# Designing a minibinder for a BLUF domain-containing protein

The target is a BLUF domain-containing protein from Pseudomonadota.

Target sequence: MDMSDLACWMYISRATILREDADQAIDAIVAVSRPRNAALQITGALVFSGDSFAQAIEGPAEAVAELRALIARDMRHAELMTVADGEQSSRDFASWSLAYSGTAHFVAREIERIRAAIHSEPYHSQRDLRRLLGELSS

Starting binder: MSKEEEIDKFLEKYDPQKEKIVKSVLEEGKKNGLSKWQAKDLLLAKMDEYLEQFKNSDLDFEDIARALFRRMMKLFNRLRR

The predicted pose of the binder on its target:
């Protein structure tokens, strides 16, 4: 409670999960993540678009760093691109959840648009991903 | 007036059709026992279909798509119990 800095990390990655395995793989991810993230005081949102993951995590800085390292070496995705990281003054999410899992064209297209703009429009990419995750998780 | 405000104002005349879509998704979800994200996926699939009518609009299509997304998700979450 005291003195923990609130940190955030947002990323987009490409899924390596076969489409036929996707439902089972997502269930397994959620089953592990929900209790772990609660214990670490991590809130946020995960999105799976069939081809990509996108996620925001927020919480105590050490916990965010630990989870970021676990995510970075997870074999269920590759080509991880950081969209935002750093300190935050307040949480954007009340809990951690799987906000969306599916194949809607809008979600896939929005993730690809944001991915393509990470380096050229970093502030827009950060804002847009935060908006996408927020809307899907509400 | 911002571009977002302009597009929201344009979309106001489509609120009745948006409401019909959202209610249809909620009713189908109850009938078929859909989970929360299954219902969201169905909603977004219906939104993708609905967006086709705006491809030739004078306004930017992606701006329309994002505004419709926000409006439909807001209504969906408000009506979902």
């Amino acid at each position: 409670m005291d003195m923990s800095d609130l940190a955030c990390w947002m990323y987009i990655s490409r899924a390596t999960i076969l489409r036929e395995d996707a439902d089972q793989a997502i269930d397994a991810i959620v089953a592990v993540s929900r209790p772990r993230n609660a214990a670490l005081q991590i809130t946020g949102a995960l999105v799976f678009s069939g081809d990509s993951f996108a996620q925001a995590i927020e919480g105590p800085a050490e916990a965010v760093a630990e989870l970021r390292a676990l995510i970075a070496r997870d074999m269920r995705h590759a080509e991880l691109m950081t969209v935002a990281d750093g300190e935050q003054s307040s949480r954007d999410f009340a809990s951690w959840s799987l906000a969306y899992s599916g194949t809607a064209h809008f979600v896939a297209r929005e993730i690809e648009r944001i991915r393509a703009a990470i380096h050229s429009e970093p502030y827009h990419s950060q804002r847009d991903l935060r908006r996408l995750l927020g809307e899907l998780s509400s | 007036m911002s571009k977002e405000e302009e597009i929201d104002k344009f979309l106001e005349k489509y609120d009745p059709q948006k409401e019909k879509i959202v209610k249809s998704v909620l009713e189908e979800g109850k009938k078929n026992g859909l989970s929360k994200w299954q219902a969201k996926d169905l909603l977004l699939a219906k939104m993708d279909e609905y967006l086709e009518q705006f491809k030739n609009s004078d306004l930017d299509f992606e701006d329309i798509a994002r505004a419709l997304f926000r409006r439909m998700m807001k209504l969906f979450n408000r009506l979902r119990r």

None of these binders has been made or tested; every structure and outcome is a computed prediction.

## The target's helices and adjoining loop

Q: The first mutant changes the binder's phenylalanine 69 to tyrosine. Phe69 lies in helix 3, against the target's Phe106, Leu132, Glu135 and Leu136. Is the mutant predicted to outperform the template, meaning the best design so far?

A: No, it is predicted to underperform. Tyr69 keeps the same neighbours, but the binder's Lys40 loses its hydrogen bond to the target's Ala99 backbone. The added hydroxyl may suit this largely nonpolar patch poorly.

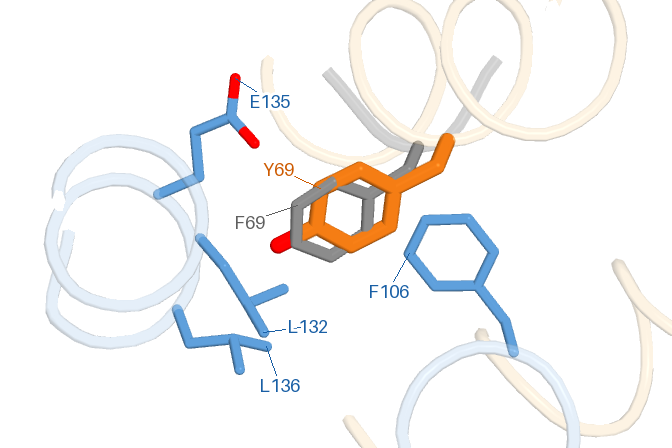
Phenylalanine 69 (gray) to tyrosine (orange), with the target's Phe106, Leu132, Glu135 and Leu136 in blue. These views use one predicted model apiece and draw its polar contacts as dashes; a bond that most other predictions lack is treated as absent in the text.

Q: In helix 2, the binder's Asp41 rests on the target's Tyr100 and hydrogen-bonds to it and to the Thr103 backbone. Is aspartate 41 to tyrosine likely to make the binder stickier?

A: No, it is predicted to be less sticky. Tyr41 still touches Tyr100, but the hydrogen bonds disappear and nearby contacts rearrange. A compact carboxylate probably matches this loop's polar groups better than a ring.

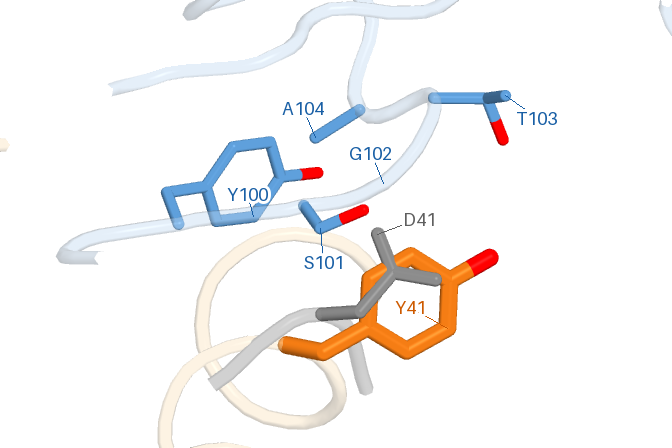
Aspartate 41 to tyrosine, beside the target's loop from Tyr100 to Ala104.

Q: The binder's Lys40, also in helix 2, hydrogen-bonds to the target's backbone at Ala99 and Leu136. Do the predictions make lysine 40 to glycine worth synthesizing for tighter binding?

A: No, it is expected to bind worse. Gly40 has no lasting contact with the target. Removing the side chain probably leaves a gap, and glycine may also loosen the helix.

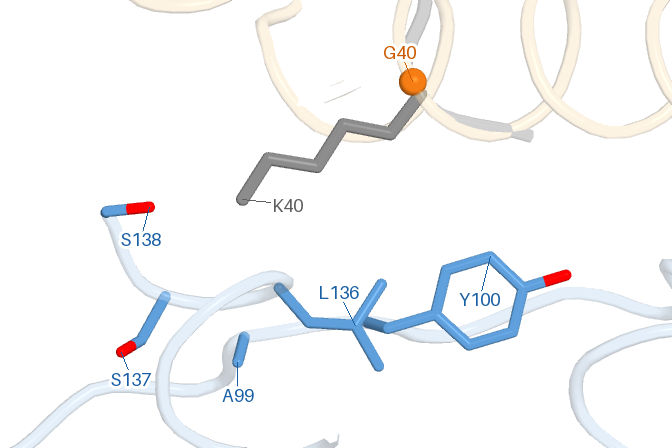
Lysine 40 to glycine, with the target's Ala99, Tyr100, Leu136 and Ser138.

Q: The binder's Ala65, in helix 3, sits against the target's Phe106. Is the alanine 65 to tyrosine mutant predicted to bind more strongly?

A: No, it is predicted to bind far more weakly. Tyr65 touches Phe106 and hydrogen-bonds to the target's Arg109, but the binder's Asp48 loses its hold on the target's His105 and Phe106. The ring probably needs more room than the site offers.

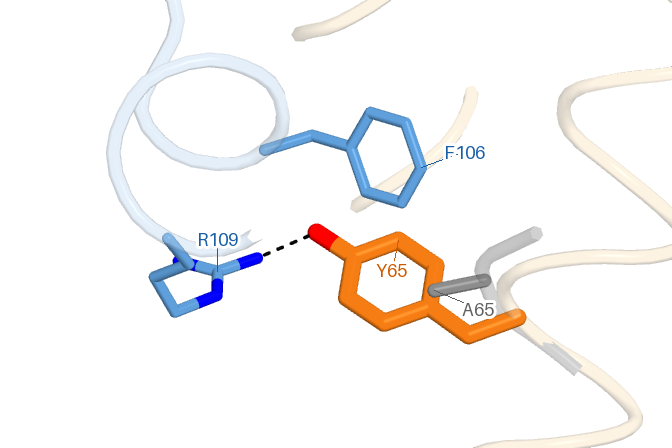
Alanine 65 to tyrosine, with the target's Phe106 and Arg109.

Q: The binder's Ala45, in helix 2, makes no consistent contact with the target. Does alanine 45 to histidine improve the modelled fit?

A: Yes, predicted binding improves, and this mutant becomes the template. His45 hydrogen-bonds to the target's Thr103 and lies against Thr103 and Ala104. Its polar ring apparently reaches loop surface that alanine cannot. This seems to outweigh the loss of the binder's Glu4 salt bridge to the target's Arg131, and of the binder's Asn77 packing against the target's Ser138.

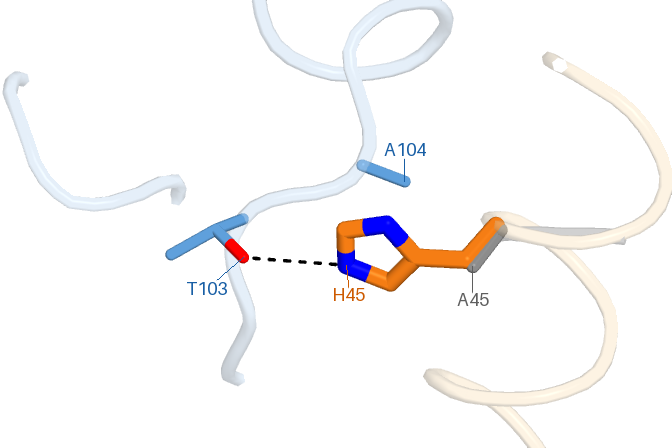
Alanine 45 to histidine, with the target's Thr103 and Ala104.

## Around the target's Phe106

Q: Does predicted binding survive alanine 65 to threonine, where the binder's methyl group meets the target's Phe106?

A: No, it weakens sharply in the prediction. Thr65 still touches Phe106, but the binder's Arg66 no longer does, and the binder's Glu62 loses its salt bridge to the target's Arg109. Even a modest increase in size seems to crowd this spot.

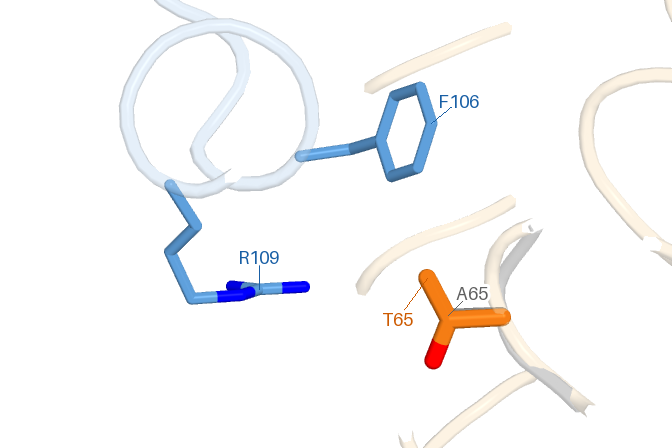
Alanine 65 to threonine, with the target's Phe106 and Arg109.

Q: The binder's Met47 reaches the target's Phe106 from helix 2. Is methionine 47 to tryptophan expected to outperform the template?

A: No, it is expected to fall far short. Trp47 makes no sustained target contact, and the binder's Glu62 again loses its salt bridge. A rigid indole probably cannot fit where flexible methionine does.

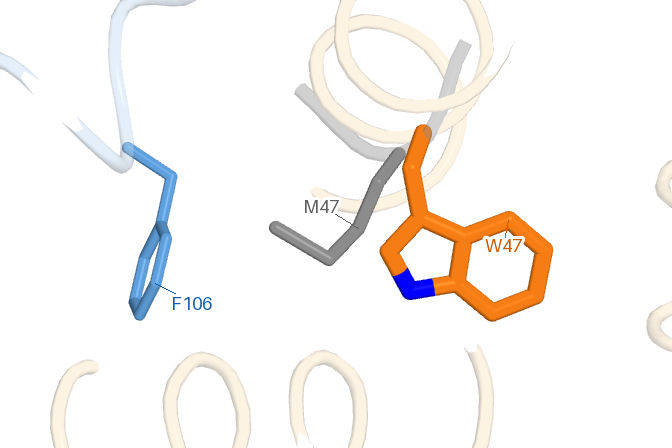
Methionine 47 to tryptophan, with the target's Phe106.

## The loop and the flanks of Phe106

Q: In the current template, the binder's Lys40 leans on the target's Tyr100 and hydrogen-bonds to the Ala99 and Leu136 backbone. Is lysine 40 to tyrosine likely to make the binder stickier?

A: No, it is predicted to be much less sticky. Tyr40 lies against Tyr100 and Leu136, trading lysine's hydrogen bonds for a bond to the target's Ser138 backbone. The broad ring may fit awkwardly here, although the contacts alone do not explain so large a drop.

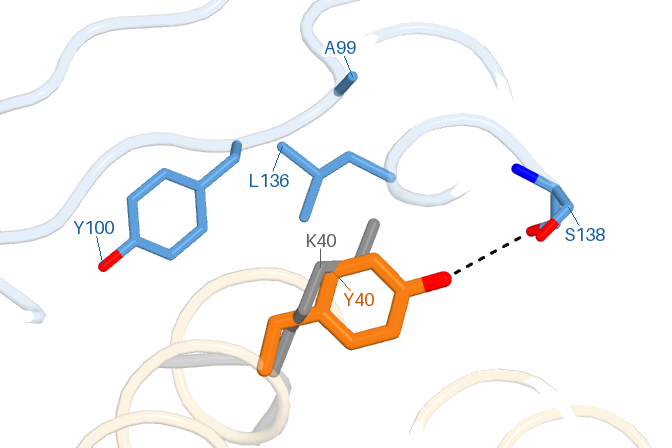
Lysine 40 to tyrosine, with the target's Ala99, Tyr100, Leu136 and Ser138.

Q: The binder's Asp48, in helix 2, touches the target's His105 and hydrogen-bonds to the backbone of His105 and Phe106. Do the predictions make aspartate 48 to glutamine worth synthesizing?

A: No, it is expected to bind worse. Gln48 keeps these interactions and adds contact with the target's Ala104, so lost contacts are not the explanation. His105 and Phe106 begin a helix, where exposed backbone NH groups often favor a short, negatively charged partner.

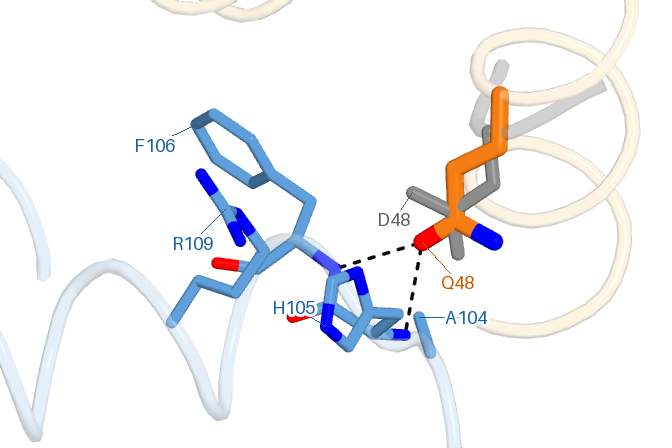
Aspartate 48 to glutamine, with the target's Ala104, His105, Phe106 and Arg109.

Q: The binder's Glu62, in helix 3, forms a salt bridge with the target's Arg109 but lies near the like-charged Glu110. Is the glutamate 62 to histidine mutant predicted to bind more strongly?

A: No, predicted binding is comparable, and the template stays. His62 only grazes the target's Arg109 and Arg113, while the binder's Phe61 comes against Arg109. That packing and relief from repulsion may offset the lost salt bridge.

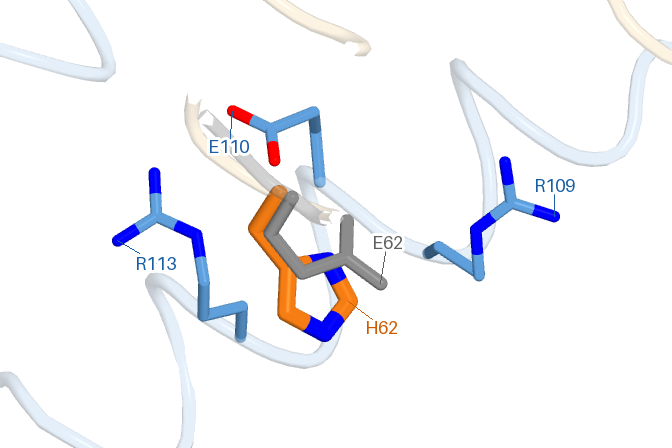
Glutamate 62 to histidine, with the target's Arg109, Glu110 and Arg113.

Q: Does alanine 65 to valine improve the modelled fit where this binder residue touches the target's Phe106?

A: No, predicted binding worsens greatly. Val65 keeps that contact, but the binder's Arg66 comes off Phe106, as it does with threonine. Since valine is nonpolar, the shared problem at this position is probably bulk.

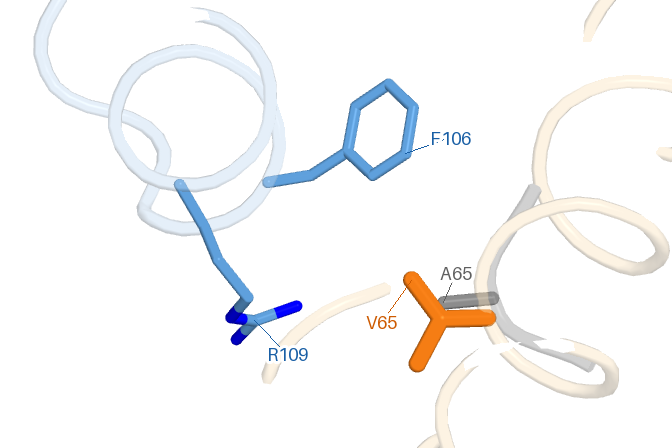
Alanine 65 to valine, with the target's Phe106 and Arg109.

## The target's C-terminal end

Q: The binder's Phe69 spans the target's Phe106, Leu132, Glu135 and Leu136. Does predicted binding survive phenylalanine 69 to leucine intact?

A: No, the modelled binding weakens. Leu69 no longer reaches Leu132, though it keeps the other neighbours. Taken with the tyrosine mutant, this suggests that the patch prefers a full-sized ring without a polar tip.

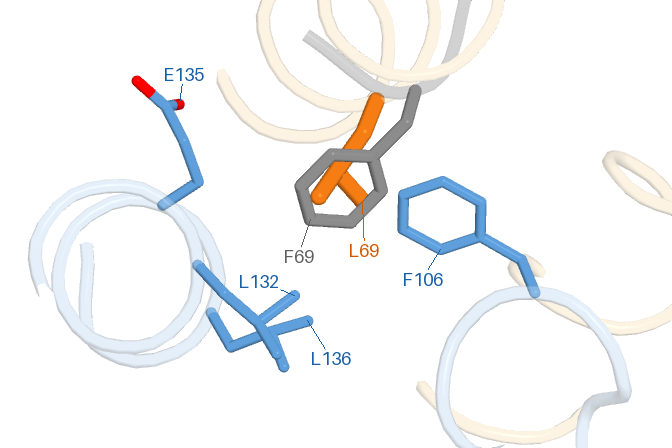
Phenylalanine 69 to leucine, with the target's Phe106, Leu132, Glu135 and Leu136.

Q: In the template, the binder's Asn77, late in helix 3, hydrogen-bonds to the target's Ser138. Is asparagine 77 to histidine predicted to outperform it?

A: No, predicted performance is on par, so Asn77 stays. His77 rests on Ser138 and hydrogen-bonds to the target's backbone at Glu135 and Ser137. Contacts near a potentially mobile chain end may be largely interchangeable.

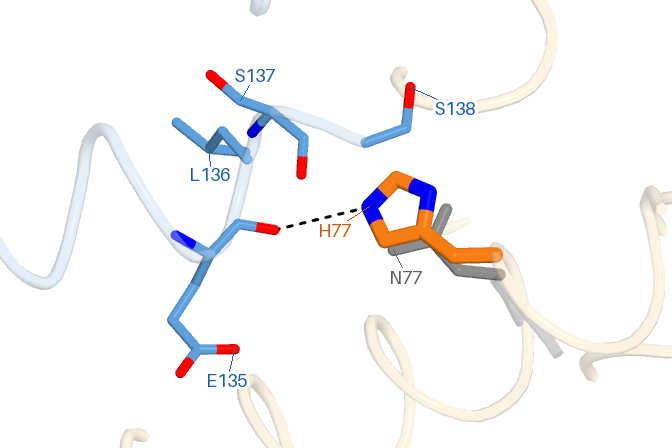
Asparagine 77 to histidine, with the target's Glu135 through Ser138.

## The binder's helix 2

Q: The binder's Trp37 touches the target's Leu98 in the starting design but has no stable target contact in the current template. Is tryptophan 37 to tyrosine likely to make the binder stickier?

A: Yes, it is predicted to be stickier, and the new template carries Tyr37 along with His45. Tyr37 settles against Leu98, on a target strand. The smaller ring probably sits more easily on this nonpolar side chain.

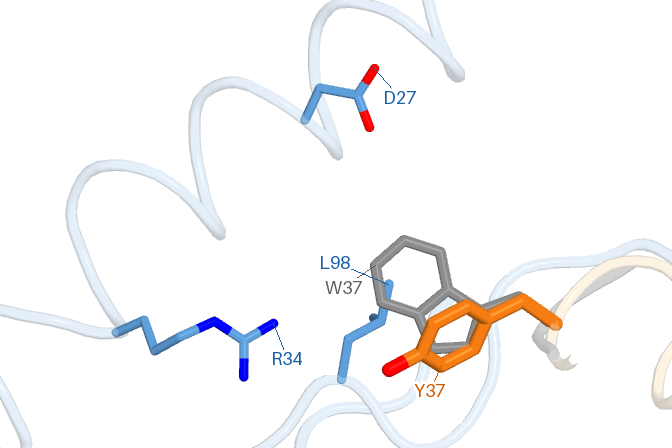
Tryptophan 37 to tyrosine, with the target's Asp27, Arg34 and Leu98.

Q: The binder's Met47 still touches the target's Phe106. With Tyr37 in place, do the predictions make methionine 47 to tryptophan worth synthesizing?

A: No, it is again expected to bind far worse. Trp47 fails to hold Phe106, and the salt bridge from the binder's Glu62 to the target's Arg109 disappears. The repeat points to a local problem of fit.

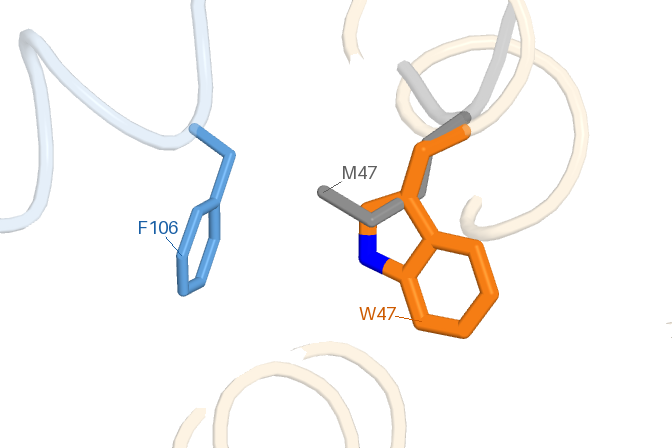
Methionine 47 to tryptophan, with the target's Phe106.

Q: The binder's Lys40 retains its contact with the target's Tyr100 and its hydrogen bonds to the Ala99 and Leu136 backbone. Is the lysine 40 to isoleucine mutant predicted to bind more strongly?

A: No, predicted binding is about the same, so Lys40 stays. Ile40 touches Tyr100 without those hydrogen bonds. Elsewhere, the binder's Lys36 bonds to the target's Ser138 backbone, and the binder's Tyr37 and Leu44 meet the target's Ser101 and Ala104, respectively. These gains may compensate, and an aliphatic chain may matter more here than charge.

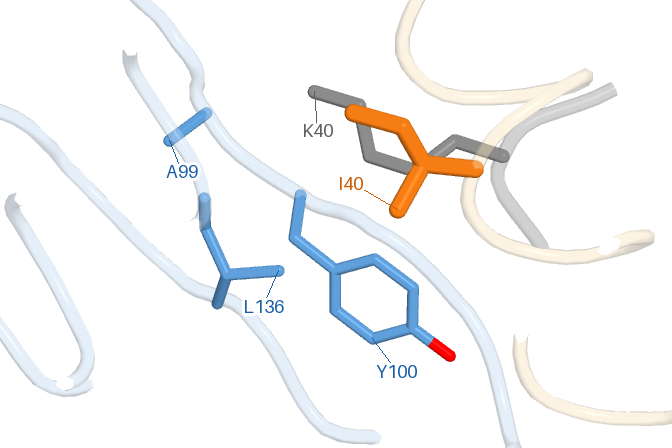
Lysine 40 to isoleucine, with the target's Ala99, Tyr100 and Leu136.

## What this target wants from a binder

The best design carries alanine 45 to histidine and tryptophan 37 to tyrosine. It is predicted to bind far better than the starting binder, with a confidently modelled interface.

Final binder: MSKEEEIDKFLEKYDPQKEKIVKSVLEEGKKNGLSKYQAKDLLLHKMDEYLEQFKNSDLDFEDIARALFRRMMKLFNRLRR

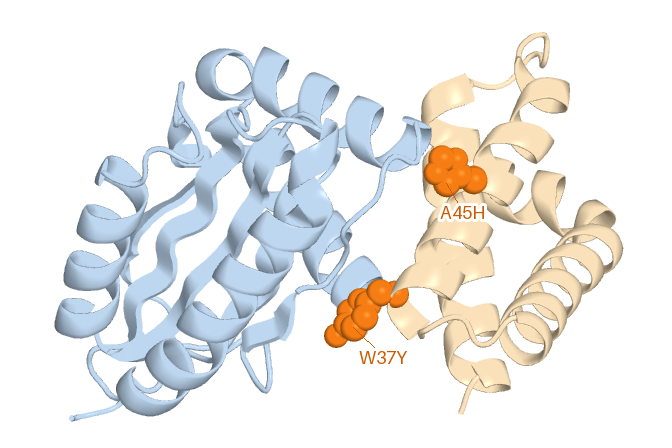
The final complex, with the target in pale blue, the binder in pale orange and the substituted Tyr37 and His45 side chains as orange spheres.

The predictions favor a close, nonpolar fit around the target's Phe106: tiny alanine at binder position 65, flexible methionine at 47, and phenylalanine at 69, which also reaches the target's Leu132 and Leu136. Along the target's loop and the start of the following helix, they favor hydrogen-bonding partners, namely aspartate at binder positions 41 and 48 and histidine at 45. Tyrosine at binder position 37 suits the target's Leu98.

Binder position 40 accepts lysine or isoleucine against the target's Tyr100, while 62 and 77 tolerate histidine without predicted gain. The predictions argue most strongly against extra bulk at 65, tryptophan at 47 and tyrosine at 40. They also disfavor glycine at 40, tyrosine at 41, glutamine at 48, and tyrosine or leucine at 69.